# Nanobody variants against dynein light chain

Target, dynein light chain from Clupeocephala: MAETVDGKKEDADYKRVQSFPLIRHTDMPEEMRVETMELCVTACEKFASNNESAAKMIKESMDKKFGSSWHVVIGEGFGFEVSHEVKNLLYMFFGGSLAVCVWKCS

Starting nanobody, numbered sequentially along the chain: QLQLQESGPGLVKPSETLSLTCTVSGGSILTPGHYWGWIRQPPGKGLEWIGHIRRTGRAYYEPSLENRVTISVDTSKNQFSLKLSSVTAADTAVYYCARINFIGRIDHRGQGTLVTVSS

Co-folded model of the target and the binder:
Amino acid sequence: MAETVDGKKEDADYKRVQSFPLIRHTDMPEEMRVETMELCVTACEKFASNNESAAKMIKESMDKKFGSSWHVVIGEGFGFEVSHEVKNLLYMFFGGSLAVCVWKCS
Amino acid sequence: QLQLQESGPGLVKPSETLSLTCTVSGGSILTPGHYWGWIRQPPGKGLEWIGHIRRTGRAYYEPSLENRVTISVDTSKNQFSLKLSSVTAADTAVYYCARINFIGRIDHRGQGTLVTVSS
């Protein structure tokens, strides 16, 4: 595939594509998944340089909406392995390399 | 059923501002999980992304247009809009408004409206 290598056009495509979250894995039902994804995007946009604040916002909103206890990890280049309640895990990327993992475990 | 309809002047003079409104019916602009976007097709060319906006007011723009473009949302009227300033003949195109899902795919698009930039 011979792509144009216009740096400005490549930057534009990157910004457009990276404005969308990329689901890596989830077992959430569709309605819950969409709501959770939008919350994660909103938190990451609001706290673009503060993953702790973004994670706190996501956790607090998820606890309120879907009951406690939710857990959130945000960062780059991490692996994870968690036990979670069935249908209560979402793992997504936003902004290219920023990973957001959200799960419920009582 | 969800419908999107563009409205605005079909003729704009050079150096002036192109202004379009997209009216959403059969659904709400407040529905989560969507972006509300503008794309255009200049004569004889492919589709070009202009930008899109979330219901929160967060907007993303094509970098080469960023200094001339504003996209806004009016949730009370169930509408979103495009303003493109300092237009030239190169801005002549068919303009479409669209709903874009979170995977970046257009799932609904308006009919399009031709805007000609001419003296």

All structures and outcomes here were predicted by a model, and none was tested experimentally.

## 1. Tyr35Ser and Arg58Asp

In the starting template, CDR1 Tyr35 hydrogen-bonded to the backbone of target Ser19 and lay against Phe20, while CDR2 Arg58 rested on target Glu45. The variant was a predicted loss and was dropped. Ser35 lacked the hydrogen bond, and Asp58 put a negative charge beside target Glu45. Either could have been responsible.

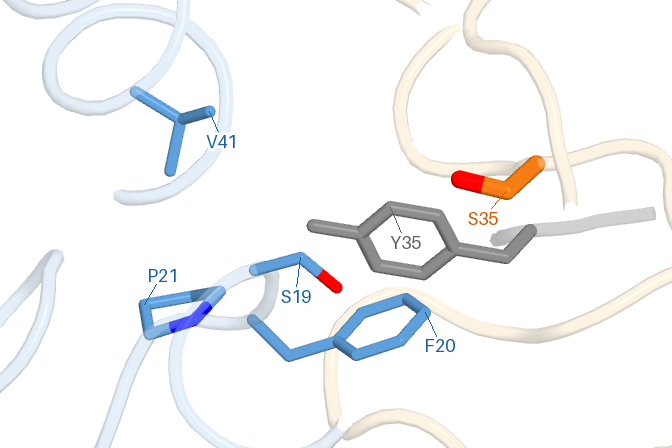
Tyr35Ser near target Ser19 and Phe20, with the old side chain gray, the new one orange and target residues blue. The close-ups each come from a single predicted structure, whose polar contacts are dashed; the text goes by what most predictions agree on, which may be fewer bonds.

## 2. Pro32Lys and Ile103Trp

CDR1 Pro32 touched target Glu38, and CDR3 Ile103 grazed target Phe20. This pair was expected to enhance affinity, and the variant became the template. Lys32 formed a salt bridge with target Glu35, though near the target's like-charged Lys65. Trp103 settled against target Met37, plausibly burying more hydrophobic surface, but the two contributions were not separated.

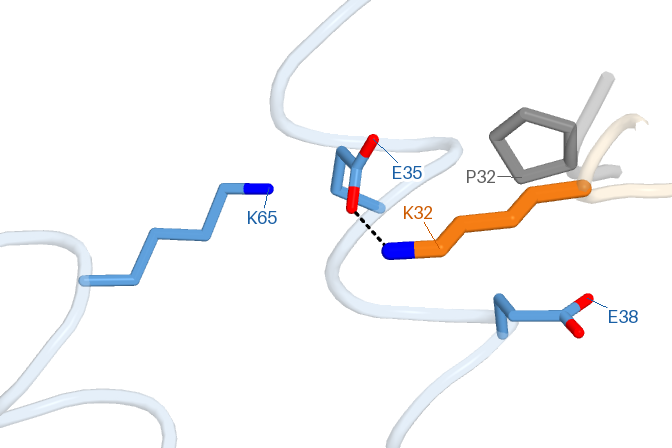
Pro32Lys beside target Glu35, Glu38 and Lys65.

## 3. Tyr35Asn and Gly104Asn

Tyr35 held target Ser19 and Phe20, whereas CDR3 Gly104 only skimmed the target's N-terminal region. The variant underperformed badly in silico. Asn104 reached target Phe20, but Asn35 had no stable contact, and in the shifted pose binder His52 lost its hydrogen bond to target Ser19. Asparagine was probably too short and polar to replace the ring.

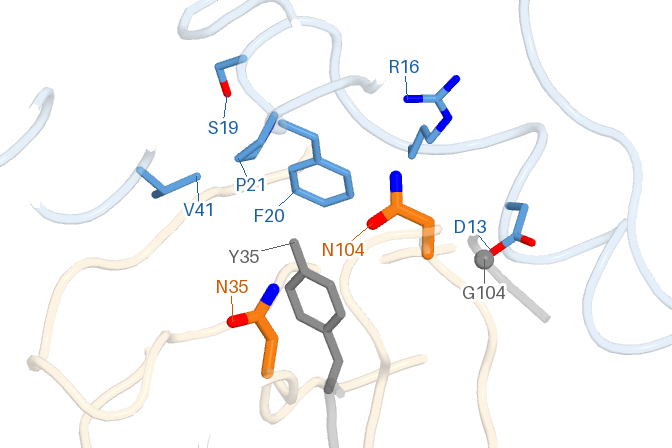
Gly104Asn and Tyr35Asn with target Arg16, Ser19 and Phe20.

## 4. Tyr35Ile and Thr56Ser

Tyr35, on target Ser19 and Phe20, was replaced along with CDR2 Thr56, which brushed target Thr42 and Glu45. The mutations were predicted to destabilize the complex. Ile35 still met target Phe20 but made no hydrogen bond, and the binder moved. Hydrophobic contact alone seemed an incomplete substitute for tyrosine.

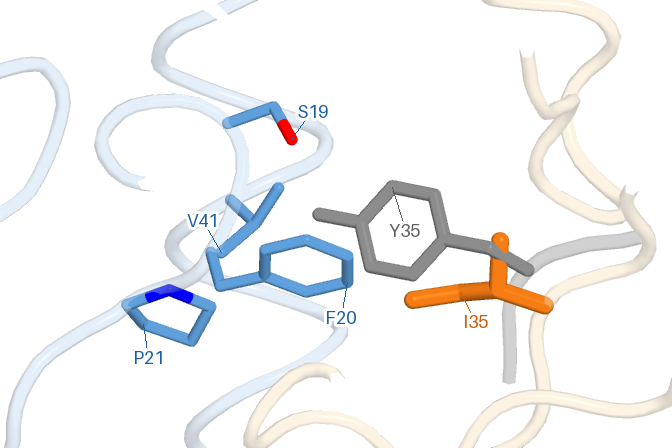
Tyr35Ile next to target Ser19, Phe20 and Pro21.

## 5. Arg54His and Arg55Lys

Both CDR2 arginines formed salt bridges with target Glu38. Arg54 also paired with target Glu45, hydrogen-bonded to Thr42 and lay on Val41. The result was a large predicted loss. The binder could not be placed reliably, leaving no contacts to interpret. Histidine, shorter and mostly neutral, probably could not span the two glutamates.

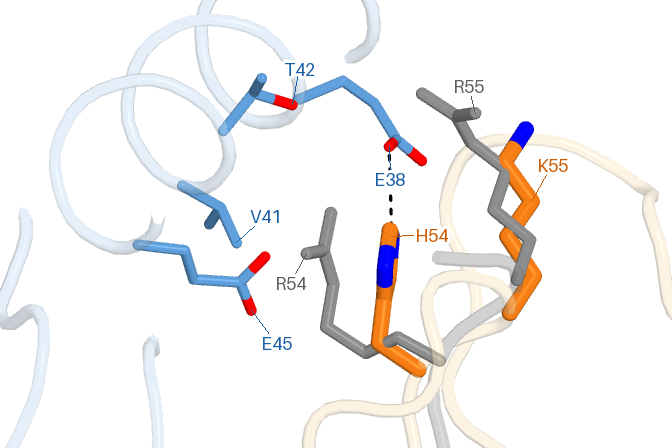
Arg54His and Arg55Lys with target Glu38, Thr42 and Glu45.

## 6. Tyr35Lys and Arg105His

Tyr35 engaged target Ser19 and Phe20, while CDR3 Arg105 scarcely reached target Glu3. These mutations were expected to reduce affinity sharply. No dependable binding pose emerged, perhaps because a flexible, charged lysine was poorly suited to the aromatic surface of target Phe20.

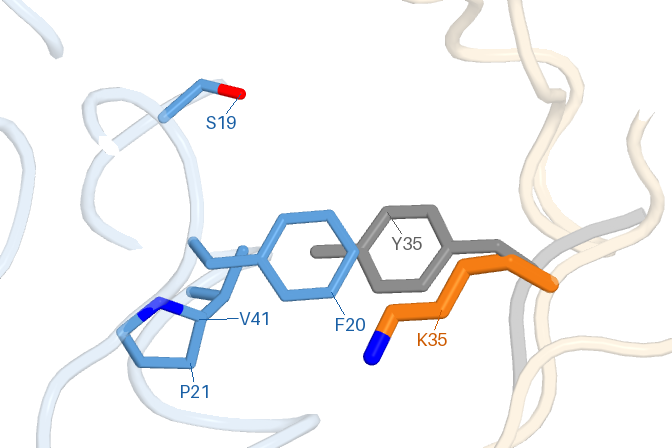
Tyr35Lys with target Ser19, Phe20 and Val41.

## 7. Lys32Pro and Phe102Leu

Lys32 paired with target Glu35 near Lys65, and CDR3 Phe102 covered target Pro21, Met37, Glu38 and Val41. The variant outperformed the template in silico and replaced it. Restoring Pro32 removed both the salt bridge and the possible repulsion. Leu102 nestled among target Pro21, Val34 and Met37, and binder Trp103 now reached Val34 too. The smaller leucine may have let the neighboring side chains share this hydrophobic patch.

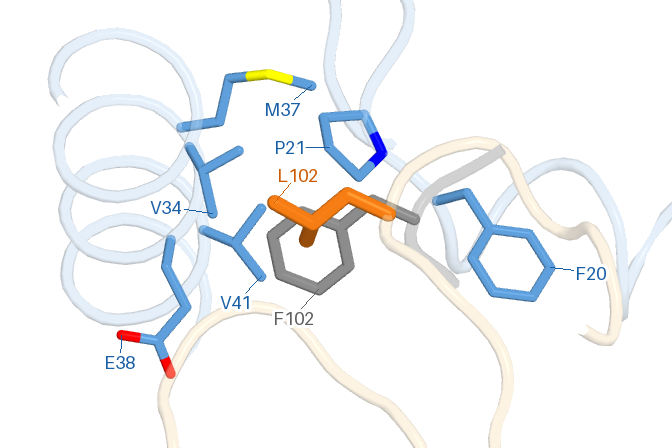
Phe102Leu among target Pro21, Val34 and Met37.

## 8. Tyr35Met and His52Tyr

Tyr35 and CDR2 His52 each hydrogen-bonded to target Ser19 and leaned on Phe20. Replacing both was predicted to destabilize the complex severely. The new residues kept contact with Phe20 but made neither hydrogen bond, and binder Arg54 lost its salt bridge to target Glu38 as the pose changed. The missing bonds and extra bulk at position 52 may both have contributed.

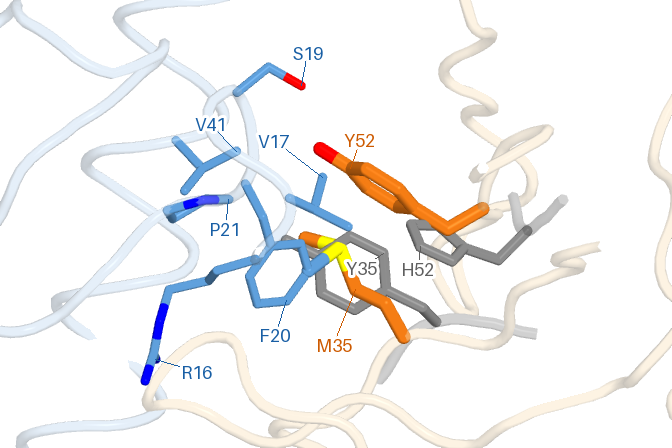
His52Tyr and Tyr35Met around target Val17, Ser19 and Phe20.

## 9. Tyr35Phe and Arg55Tyr

Tyr35 bonded to the backbone of target Ser19, and Arg55 paired with target Glu38. A large predicted loss followed. Phe35 retained only the contact with target Phe20, while Tyr55 traded the salt bridge for hydrogen bonds to target Glu38 and Thr42 in a displaced pose. This suggested that the hydroxyl at 35, the charge at 55, or both mattered.

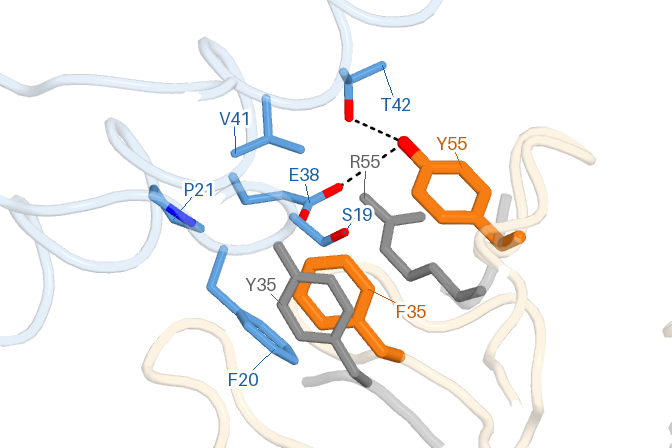
Tyr35Phe and Arg55Tyr with target Ser19, Phe20, Glu38 and Thr42.

## 10. His52Val and Thr56Leu

His52 contacted target Ser19 and Phe20, and Thr56 lay at the edge of target Glu45. Predicted affinity was essentially unchanged, so the template stayed. In a different pose, Val52 touched target Phe20 without bonding to Ser19, and Leu56 made no lasting contact. The histidine's hydrogen bond appeared dispensable, at least in this arrangement.

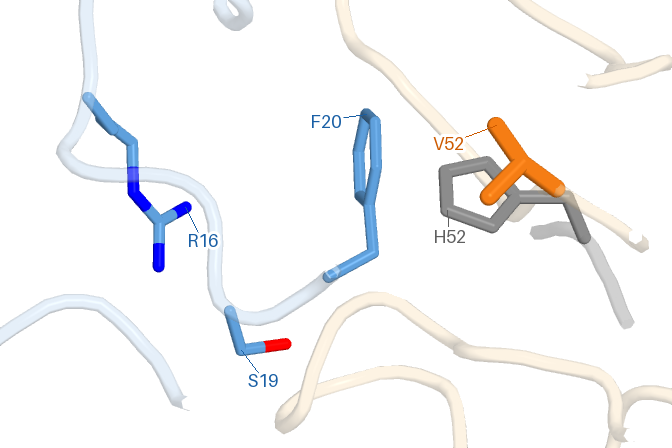
His52Val near target Arg16, Ser19 and Phe20.

## 11. Tyr60Gln and Trp103Leu

CDR2 Tyr60 rested on target Ser19 and hydrogen-bonded to Glu45, while Trp103 covered target Val34 and Met37. In silico, the variant fell far below the template. Gln60 hardly reached the target, Leu103 met target Ile23 and Met37, and the shifted binder lost its hydrogen bonds to target Ser19. One or both aromatic side chains probably helped hold the orientation.

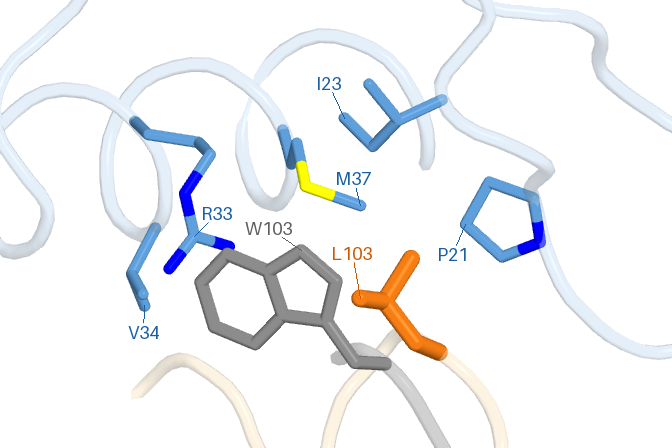
Trp103Leu with target Ile23, Val34 and Met37.

## 12. Pro32Lys and Leu102Tyr

Pro32 touched target Glu38, and Leu102 sat among target Pro21, Val34 and Met37. The pair was expected to reduce affinity. Lys32 regained its earlier contacts, and Tyr102 hydrogen-bonded to target Glu38 and, backbone to backbone, Ile23. However, the pose moved and binder Trp103 left target Val34 and Met37, possibly crowded out by the new ring.

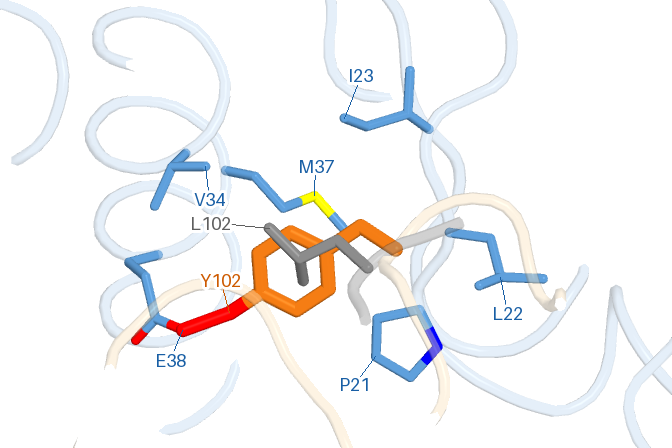
Leu102Tyr beside target Ile23, Met37 and Glu38.

## 13. Arg55His and Thr56Asn

Arg55 formed a salt bridge with target Glu38, whereas Thr56 only grazed target Glu45. The predicted loss was large. His55 scarcely met Glu38, Asn56 had no consistent partner, and the repositioned binder lost hydrogen bonds to target Ser19. Since variant 10 had tolerated a replacement of Thr56, the missing charge was the likelier cause.

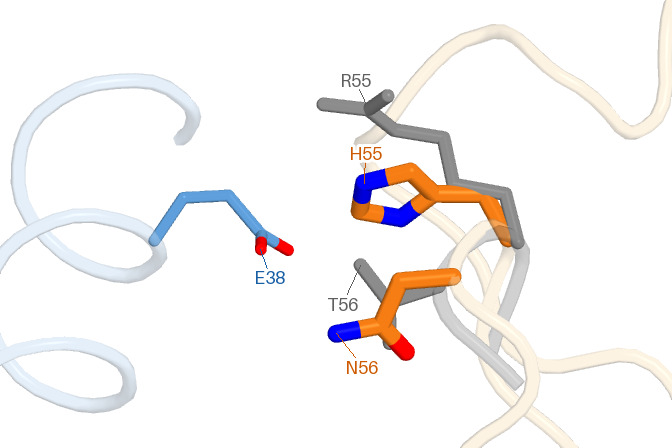
Arg55His and Thr56Asn near target Glu38, with the template laid onto the variant's pose.

## 14. Thr56Met and Leu102Phe

Thr56 was marginal to the interface, and Leu102 contacted target Pro21, Val34 and Met37. The variant was predicted to destabilize the complex greatly. Met56 found no steady partner, Phe102 exchanged target Val34 for Glu38, and binder Trp103 lost its hydrophobic contacts. Crowding was at most a partial explanation, because Trp103 had reached target Met37 alongside Phe102 in variant 2.

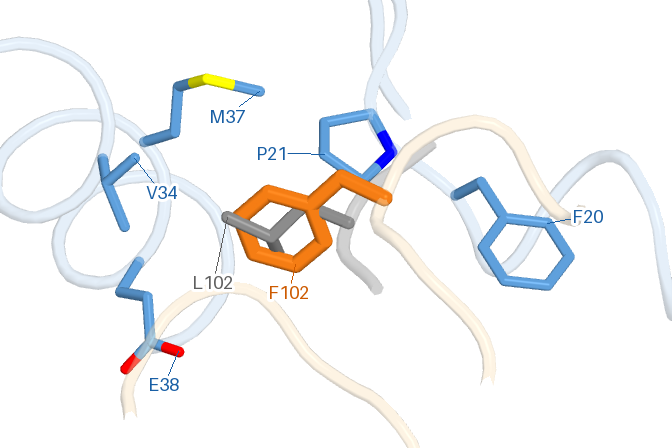
Leu102Phe among target Pro21, Val34, Met37 and Glu38.

## 15. His52Gln and Leu102Trp

His52 bonded to target Ser19, and Leu102 occupied the hydrophobic patch around target Met37. This variant strongly underperformed in silico. Gln52 kept only target Phe20. Trp102 spread over target Ile23, Val34, Met37 and Glu38, but the binder's framework lost contacts with target Lys15 and Arg16. The bulky indole may have pushed the binder out of position.

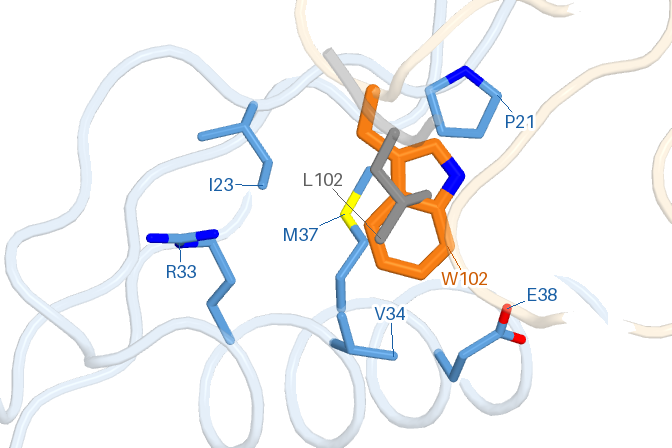
Leu102Trp with target Ile23, Val34, Met37 and Glu38.

## 16. Arg58Lys and Leu102Val

Arg58 lay against target Glu45, while Leu102 spanned target Pro21, Val34 and Met37. Affinity was expected to drop steeply. Lys58 preserved its contact, but Val102 reached only target Met37. The pose shifted, costing binder Trp103 its packing and Tyr35 its hydrogen bond. Valine was probably too short for the patch.

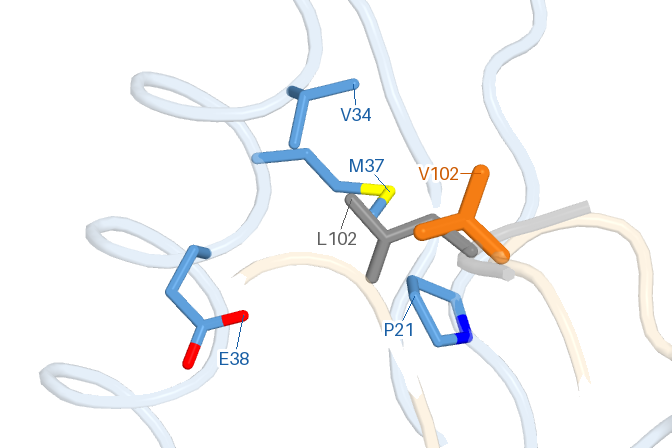
Leu102Val near target Pro21, Val34 and Met37.

## 17. Leu102Met and Ile106Tyr

Leu102 lay on target Pro21, Val34 and Met37, and CDR3 Ile106 had no stable contact. The variant was a predicted gain and became the template. Met102 met target Pro21, Met37 and Glu38, while Tyr106 brushed target Arg16. The backbone of binder Gly104 gained a hydrogen bond to Arg16, and binder Tyr35 now also packed against target Ser19. Flexible methionine may have fitted without displacing Trp103, though either mutation could have adjusted the loop.

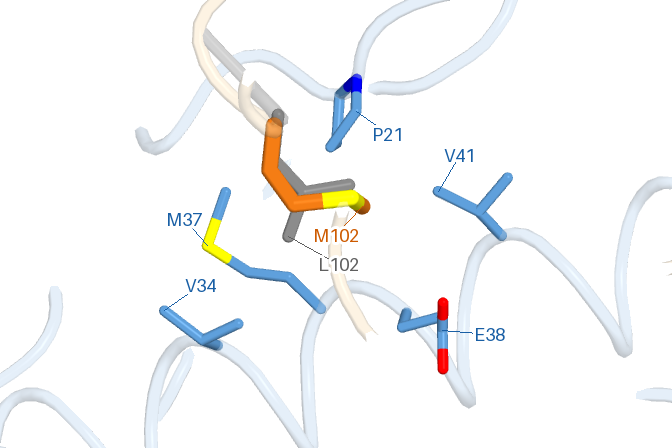
Leu102Met among target Pro21, Met37 and Glu38.

## The best design

Variant 17 was the best overall and far outperformed the start in silico. It carried Phe102Met, Ile103Trp and Ile106Tyr.

Final sequence: QLQLQESGPGLVKPSETLSLTCTVSGGSILTPGHYWGWIRQPPGKGLEWIGHIRRTGRAYYEPSLENRVTISVDTSKNQFSLKLSSVTAADTAVYYCARINMWGRYDHRGQGTLVTVSS

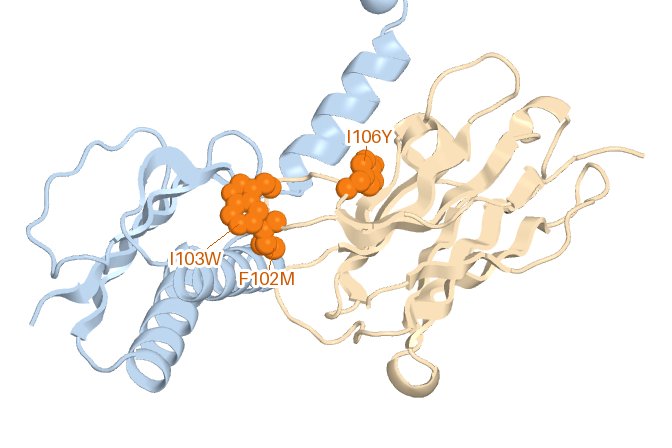
The final complex, with the target pale blue, the binder pale orange and side chains that differ from the start as orange spheres.

## What this target wants from a binder

Because mutations came in pairs, single-residue preferences are inferred. Against target Glu38 and Glu45, the predictions favored long, positive side chains, namely binder Arg54 and Arg55, supported by Arg58 and a hydrogen bond from Tyr60. At target Ser19 and Phe20, they favored binder Tyr35, which supplied both a ring and a hydroxyl; every variant that replaced it underperformed. Binder position 52 accepted histidine or, in another pose, valine.

On the hydrophobic patch of target Pro21, Val34 and Met37, the predictions favored leucine or methionine at binder position 102 beside Trp103. The best design added Tyr106 and a CDR3 backbone bond to target Arg16.

The predictions argued against neutral replacements for binder Arg54 and Arg55, an acidic residue near target Glu45, and either a short or an aromatic side chain at binder position 102. New local contacts generally did not compensate for shifting the binder off its existing ones.